# Nanobody design against TMV resistance protein N-like

The target was TMV resistance protein N-like from Cryptomeria japonica, possibly a single domain of the full protein. Its site combined helical surface with neighbouring loops, and the binder was a nanobody (VHH).

Target sequence: MARPNGPFGKIMPPSSSTTIKSVWYDVFINHRGPDTKQTLAASIYSALKPLGVEVFLDEPELQLGDSIPFELQYAITTSFLHIVILSPRYAESTWCLQELSLMLKTGQKVILVFYNVDISDIRYIKGNYAKAFSKHEAQARYTSQMLEEWKMALQTVSFFKDHTVNNEE

Starting nanobody: EVQLVESGGGLVQPGGSLRLSCVGSGRFLSAYFVGWYRQAPGQEPEFLARIFDDGDTNYADSVKGRFTISRDLAKSTVYLQMDYLKPEDTAVYYCNAGFLRSRESAWGQGTQVTVSS

Backbone model:
């Protein structure tokens, strides 16, 4: 039987002599880079940095492997605010979907931006979102339960009050 | 340097109460915030509450009204009072402290809370 891990999957050392350290950020930006990096996400990042706000701008398109690493889990879990930019091809990134699912479980504040996307496509898994999930199902790298959890996460956030709609060209 | 030690966990029946303590050493009193997280087996970590150096607090919606964070600076201690406990509150509870200038945070080793009849 595997021993229980401490926070973020680390094996627990004795409590009296060891402290696990991490780096925290004010804001974590979850986005699909190719859709947003040179437009909206860059604008948000550039607006916050001069105000002294420490921002983690995620680059999930550059990640390797099937699971988010624990350093990213630390950043997501410890940031005070998450900004999620839901863009036309967002659901093609399983990393974005895994991060979204984690964000919803952390209990911290989430602000949504619907960027160049119809909210109904996200809520009902239509258009590009339907195509993305069809591809993930065909590739069979993730269980049906995980895919369903990701669809439910998207549906859940589509009803959040704290959101903005941005349609830029 | 800073070290955090959680205590006060244990076995409690549904509807019961526990008070967790996070005792800090070193520069603990310089922390910008101190907070509590929990992780159940097979689950992702969950934020619960934090208290800032000015006394402001944040709570996760899942525990608002049932959990209360507080501090006693003379004892270098932050508390999490947990009331109306449910089996779903079963987890390892971790104290966390963050520092503004370094952007480092420190974690304790956790204390087990088990809510079961």

Residues are numbered sequentially along each chain, without an antibody numbering scheme. All structures and binding effects described here were predicted, and none was measured.

In the starting model, CDR3 ran along target S22 and W24, while CDR1 and CDR2 met target W24 and F80. The framework reached the target's N-terminal region and the helices bearing Y74, T77 and T106. Each mutant was made from, and compared with, the parent sequence, meaning the best design at that point.

## CDR1 and CDR3 around target S22 and W24

Applied to the starting binder, L29->A was predicted to benefit binding, and the mutant became the parent sequence. Neither leucine nor alanine at this CDR1 position kept a lasting contact with the target, so the interface did not explain the gain.

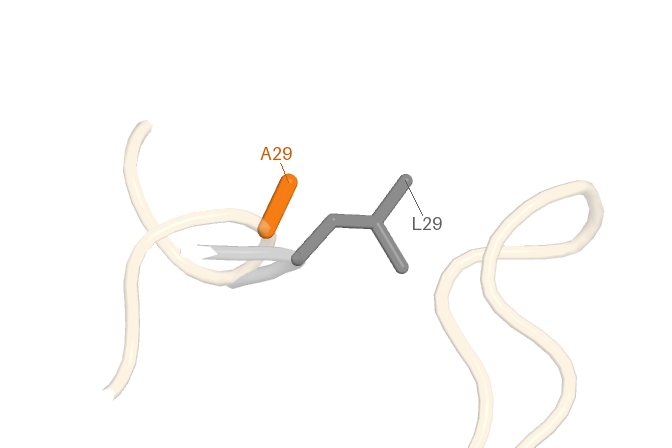
L29->A is shown with no target residue close enough to draw; in the close-ups, old side chains are gray, new ones orange and target residues blue. In every panel, a dashed line is a polar contact in that particular model; only those that persist from model to model count as bonds in the text.

Introducing S105->R sharply lowered predicted affinity. This CDR3 serine had formed a backbone-to-backbone hydrogen bond with target S22, and the mutant could not be placed reliably on the target. Arginine retains the same backbone groups, so its long, charged side chain may have been hard to accommodate where the chains ran together.

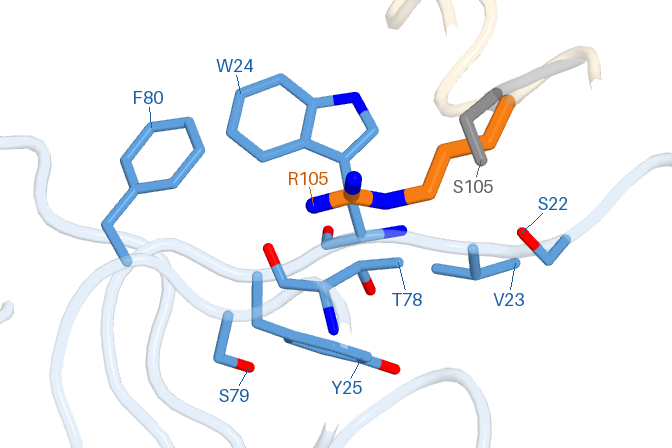
S105->R is overlaid on the earlier pose, with target S22, V23, W24 and Y25 among the residues drawn.

With R101->E + E104->P + S105->A in CDR3, the binder was expected to bind much less strongly. R101 had no persistent contact, but the backbones of E104 and S105 had bonded to target W24 and S22, respectively. No dependable binding arrangement emerged for the mutant. Proline restricts the backbone and lacks an amide hydrogen, which could have disturbed this pairing, although the three swaps were not tested separately.

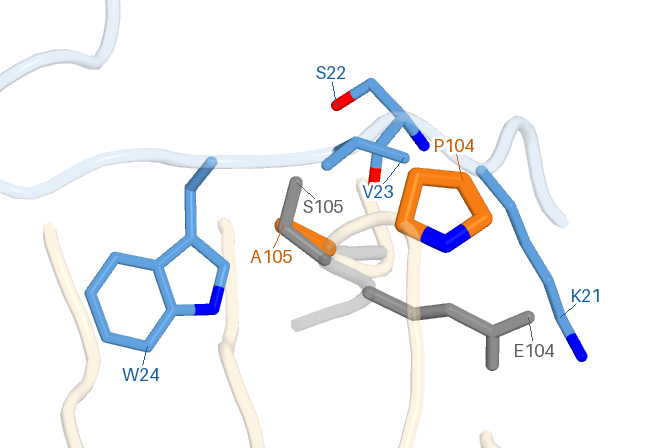
E104->P + S105->A are overlaid on the earlier pose beside target K21, S22, V23 and W24.

The CDR1 swap Y32->K was predicted to be highly beneficial and was carried forward. Lysine lay against target W24, as tyrosine had, but the binder shifted. Binder F33 traded target F80 for T78, binder Y37 moved its packing from target T77 to F70 and Y74, and binder E44 left target L102. The slender, flexible lysine may have let the framework settle better against the target's aromatic helix face.

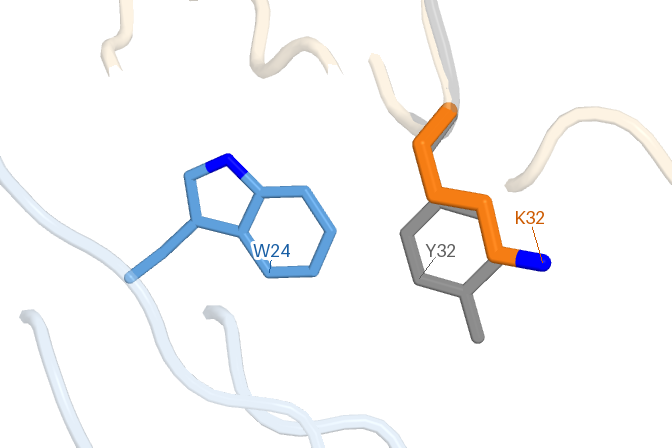
Y32->K is shown beside target W24, with the old binder laid onto the new pose.

## CDR2 and CDR3 along target W24, D26 and F80

Introducing F52->M + R103->S caused a large fall in predicted affinity. F52 in CDR2 had rested on target F80, while R103 in CDR3 had lain along target W24 and E54 and formed a salt bridge with D26. The mutant's placement was uncertain. Serine could supply neither arginine's reach nor its charge, a plausible cause, but methionine's share was unknown.

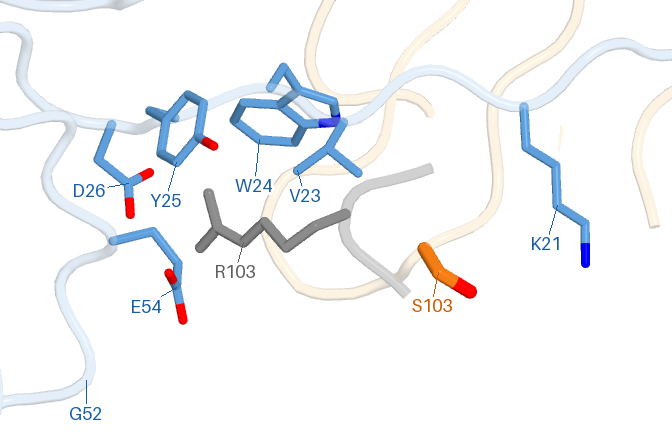
R103->S is overlaid on the earlier pose, with target W24, D26 and E54 among the residues drawn.

Edited by F99->Y + R103->K + S105->D, the binder was expected to bind far more weakly, and modelling found no convincing complex. In the parent sequence, F99's backbone bonded to target W24, R103 paired with target D26, and S105 bonded to both target S22 and Y74. Keeping a positive charge at 103 was not enough in this combination, though no single CDR3 swap could be blamed.

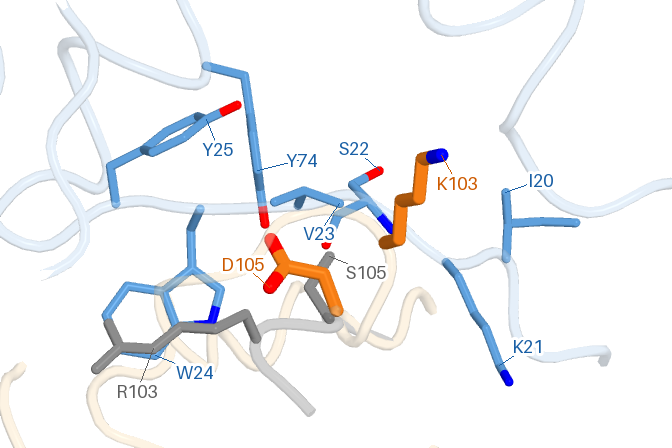
R103->K + S105->D are overlaid on the earlier pose near target S22, W24 and Y74.

Applied alone, S105->I was predicted to be very detrimental. Serine had hydrogen-bonded to the backbone of target S22 and to Y74, whereas the mutant had no reliable docking position. Isoleucine adds branched bulk and removes the hydroxyl. Together with the arginine result, this suggested a position suited to a small hydrogen-bonding residue.

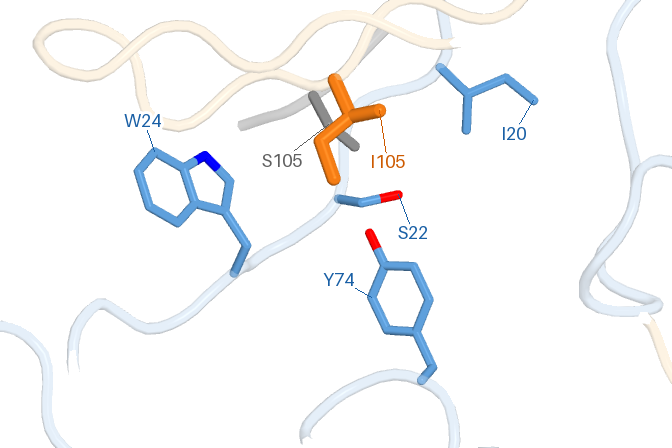
S105->I is shown with target I20, S22, W24 and Y74.

Introducing F52->L + D56->Y in CDR2 raised predicted affinity, and both swaps entered the parent sequence. Leucine kept the contact with target F80, so an aromatic ring appeared unnecessary there. D56 had only grazed target K109, and tyrosine found no regular partner. Binder K32 and F33 gained contact with target F80, and binder R50 bonded to the backbone of target T78, while binder W107 lost target I20. Closer seating around F80 may have helped, but neither swap could be credited alone.

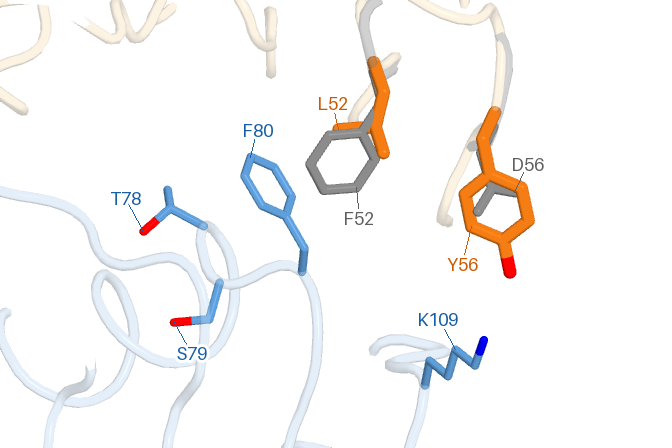
F52->L + D56->Y are shown with target T78, S79, F80 and K109.

## The CDRs facing target W24 and T77 to F80

With G98->F, the binder was expected to bind much less strongly. This CDR3 glycine had just brushed target W24. Phenylalanine instead met target M152 and T156, with the nanobody in a different pose. The original arrangement may have depended on glycine's small size or backbone freedom.

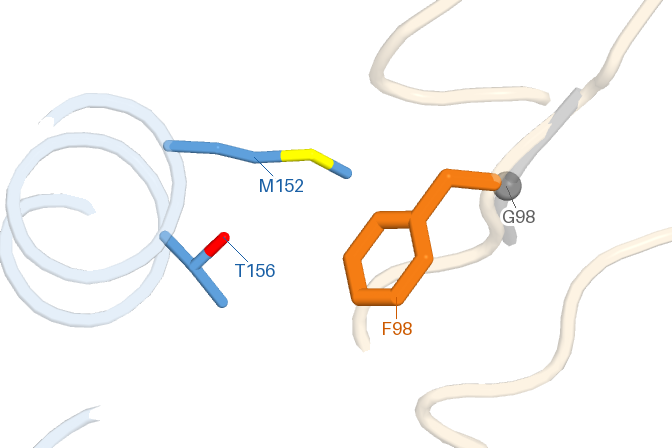
G98->F is shown with target M152 and T156, with the old binder laid onto the new pose.

The CDR2 swap R50->V was predicted to be detrimental to binding. Arginine had hydrogen-bonded to the backbone of target T77, T78 and S79, and the short, nonpolar valine made no sustained contact. Binder N58 gained contacts with target T106 and G107, while binder E104 lost its backbone bond to target W24. Arginine's reach and hydrogen-bond donors probably suited the target's exposed carbonyls.

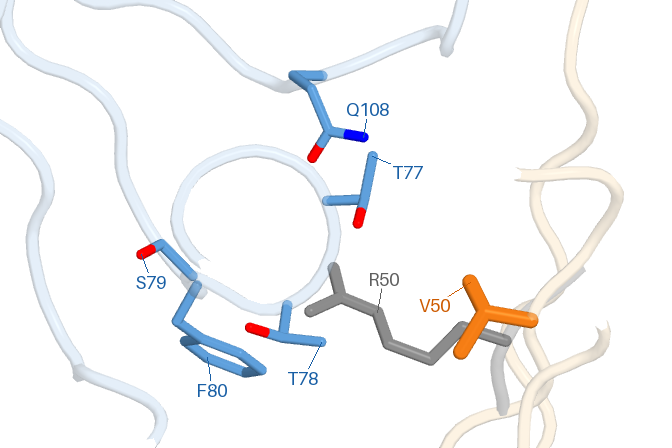
R50->V is shown with target T77, T78, S79, F80 and Q108.

Introducing V34->M greatly reduced predicted affinity and left the binder's position unresolved. V34 in CDR1 had no regular target contact, so lost contacts did not explain the result. This position usually faces a nanobody's core, where a longer side chain might have displaced neighbouring interface residues.

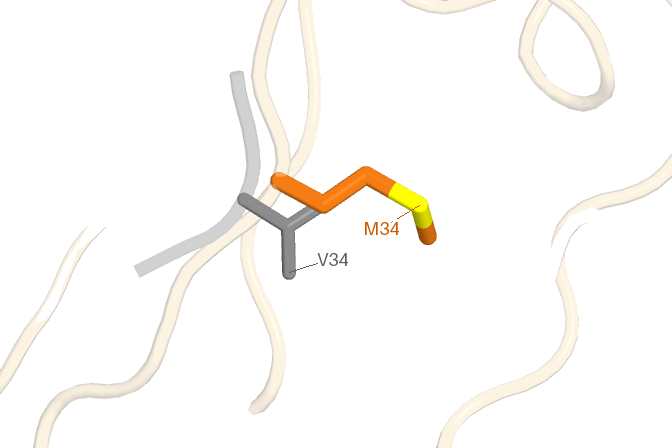
V34->M is shown with no target residue close enough to draw.

Edited by G98->D, the binder was expected to bind far less strongly. In place of glycine's light touch on target W24, aspartate hydrogen-bonded to target Y45 and formed a salt bridge with K49. These attractive-looking contacts belonged to a different pose. As with phenylalanine, adding a side chain seemed incompatible with the parent arrangement.

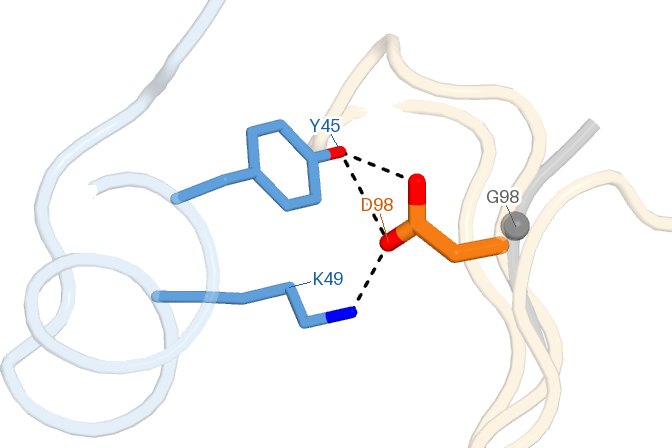
G98->D is shown with target Y45 and K49, with the old binder laid onto the new pose.

Applied to CDR1, F33->L was predicted to harm binding severely. Phenylalanine had bridged target W24, T78 and F80, and the leucine mutant yielded no trustworthy complex. Although also hydrophobic, leucine probably lacked the broad, flat surface needed to span this patch.

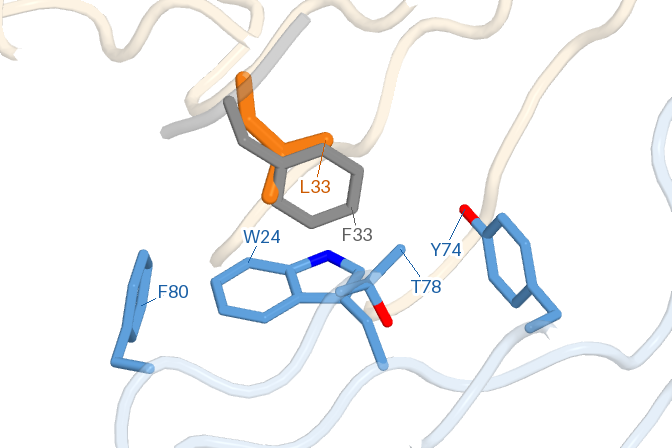
F33->L is shown with target W24, Y74, T78 and F80.

Introducing A29->S + L52->I + R101->G raised predicted affinity, and this mutant became the parent sequence. Isoleucine preserved the contact with target F80, while positions 29 and 101 had no lasting contacts before or after. Binder R50 gained packing against target T78, binder Y94 met target P7, and binder N58 moved its hydrogen bond from the backbone of target G107 to that of T106. Binder K32 and L100 both lost target W24. These mixed adjustments did not show which swap helped.

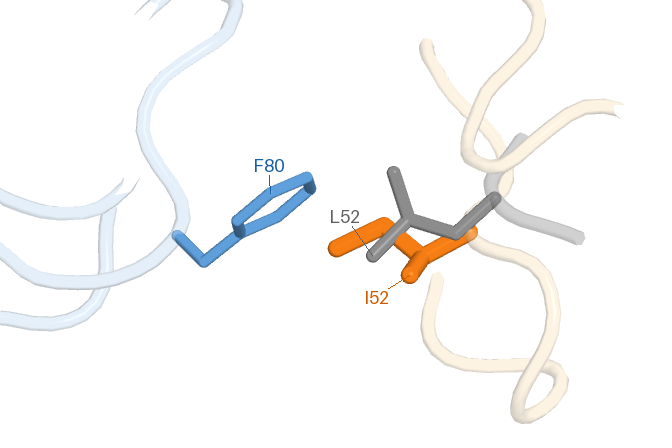
L52->I is shown beside target F80.

## CDR3 and CDR1 beside target D26, W24 and F80

With R103->F, the binder was expected to bind much more weakly. Arginine had paired backbones with target W24, lain against W24 and E54, and formed the salt bridge to D26. The mutant could not be positioned with any certainty. Phenylalanine offered packing surface but no charge, supporting the inference that this position needed arginine's combination of length and polar tip.

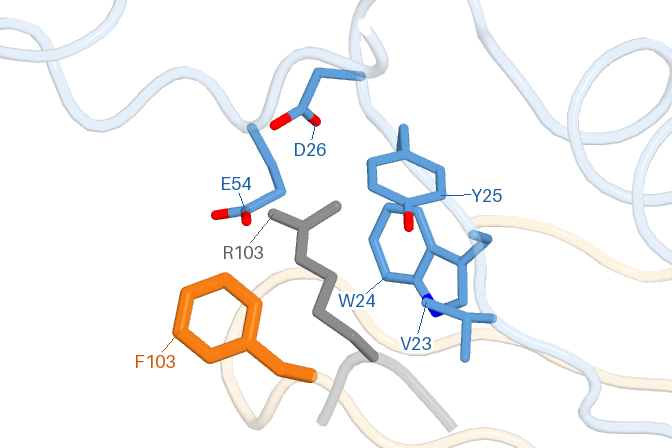
R103->F is overlaid on the earlier pose beside target V23, W24, Y25, D26 and E54.

The swap K32->W was predicted to be strongly detrimental. Lysine had rested on target F80, whereas tryptophan met target F70, Q73, Y74 and T77 in a different pose. That surface had been served by the binder's framework. Since lysine had also outperformed tyrosine, a bulky ring at 32 seemed to hinder the preferred seating.

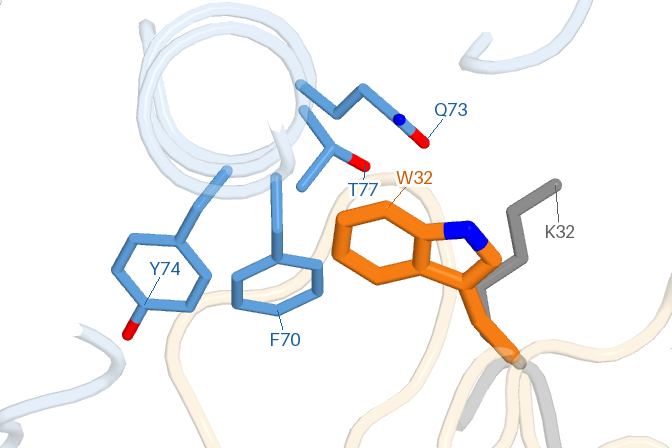
K32->W is shown with target F70, Q73, Y74 and T77, with the old binder laid onto the new pose.

Introducing G98->D into the updated parent sequence again lowered predicted affinity sharply. Glycine had skimmed target W24, and the mutant once more adopted another pose, this time without a stable partner for aspartate. The recurrence strengthened the case for glycine and suggested that the earlier salt bridge to target K49 had been incidental.

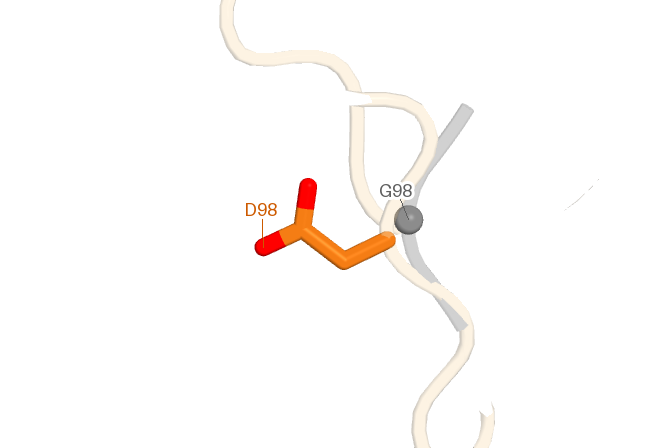
G98->D is shown with the old binder laid onto the new pose and no target residue close enough to draw.

## The whole interface

The best design was the parent sequence produced by A29->S + L52->I + R101->G. Relative to the start, it carried L29->S + Y32->K + F52->I + D56->Y + R101->G. It was predicted to bind far better, with a confidently modelled interface.

Final nanobody: EVQLVESGGGLVQPGGSLRLSCVGSGRFSSAKFVGWYRQAPGQEPEFLARIIDDGYTNYADSVKGRFTISRDLAKSTVYLQMDYLKPEDTAVYYCNAGFLGSRESAWGQGTQVTVSS

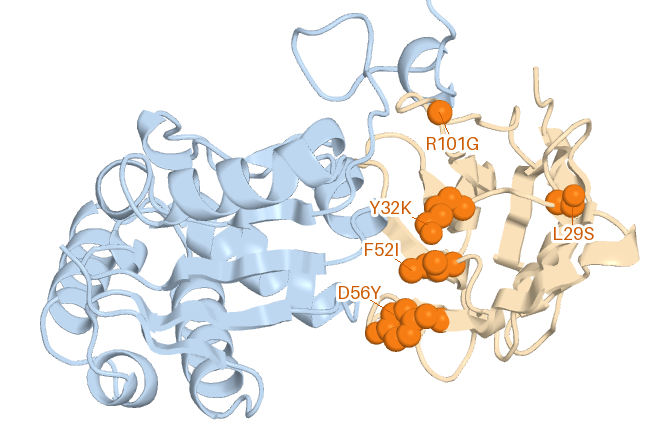
The final complex is shown with the target in pale blue, the binder in pale orange and side chains that differ from the start as orange spheres.

The predictions favored a CDR3 paired backbone to backbone with target S22 and W24. On the binder, that meant arginine at 103 to reach target D26, a small serine at 105 to bond with target S22 and Y74, and glycine at 98. Around target W24, T78 and F80, they favored phenylalanine at binder position 33, a slender lysine at 32 and arginine at 50 for the target backbone. Leucine or isoleucine suited 52, though both arrived alongside other swaps.

The framework completed the modelled interface, with binder Y37, P45, F47, Y94 and W107 covering target P7, F8, F70, Y74 and T77, but these positions were never varied. Binder positions 29, 56 and 101 accepted changes without making lasting contacts. The predictions argued against bulk at 105, a side chain at 98, large rings at 32, methionine at 34, leucine at 33 and loss of either interface arginine. They also gave no advantage to new contacts that came with a wholly different pose.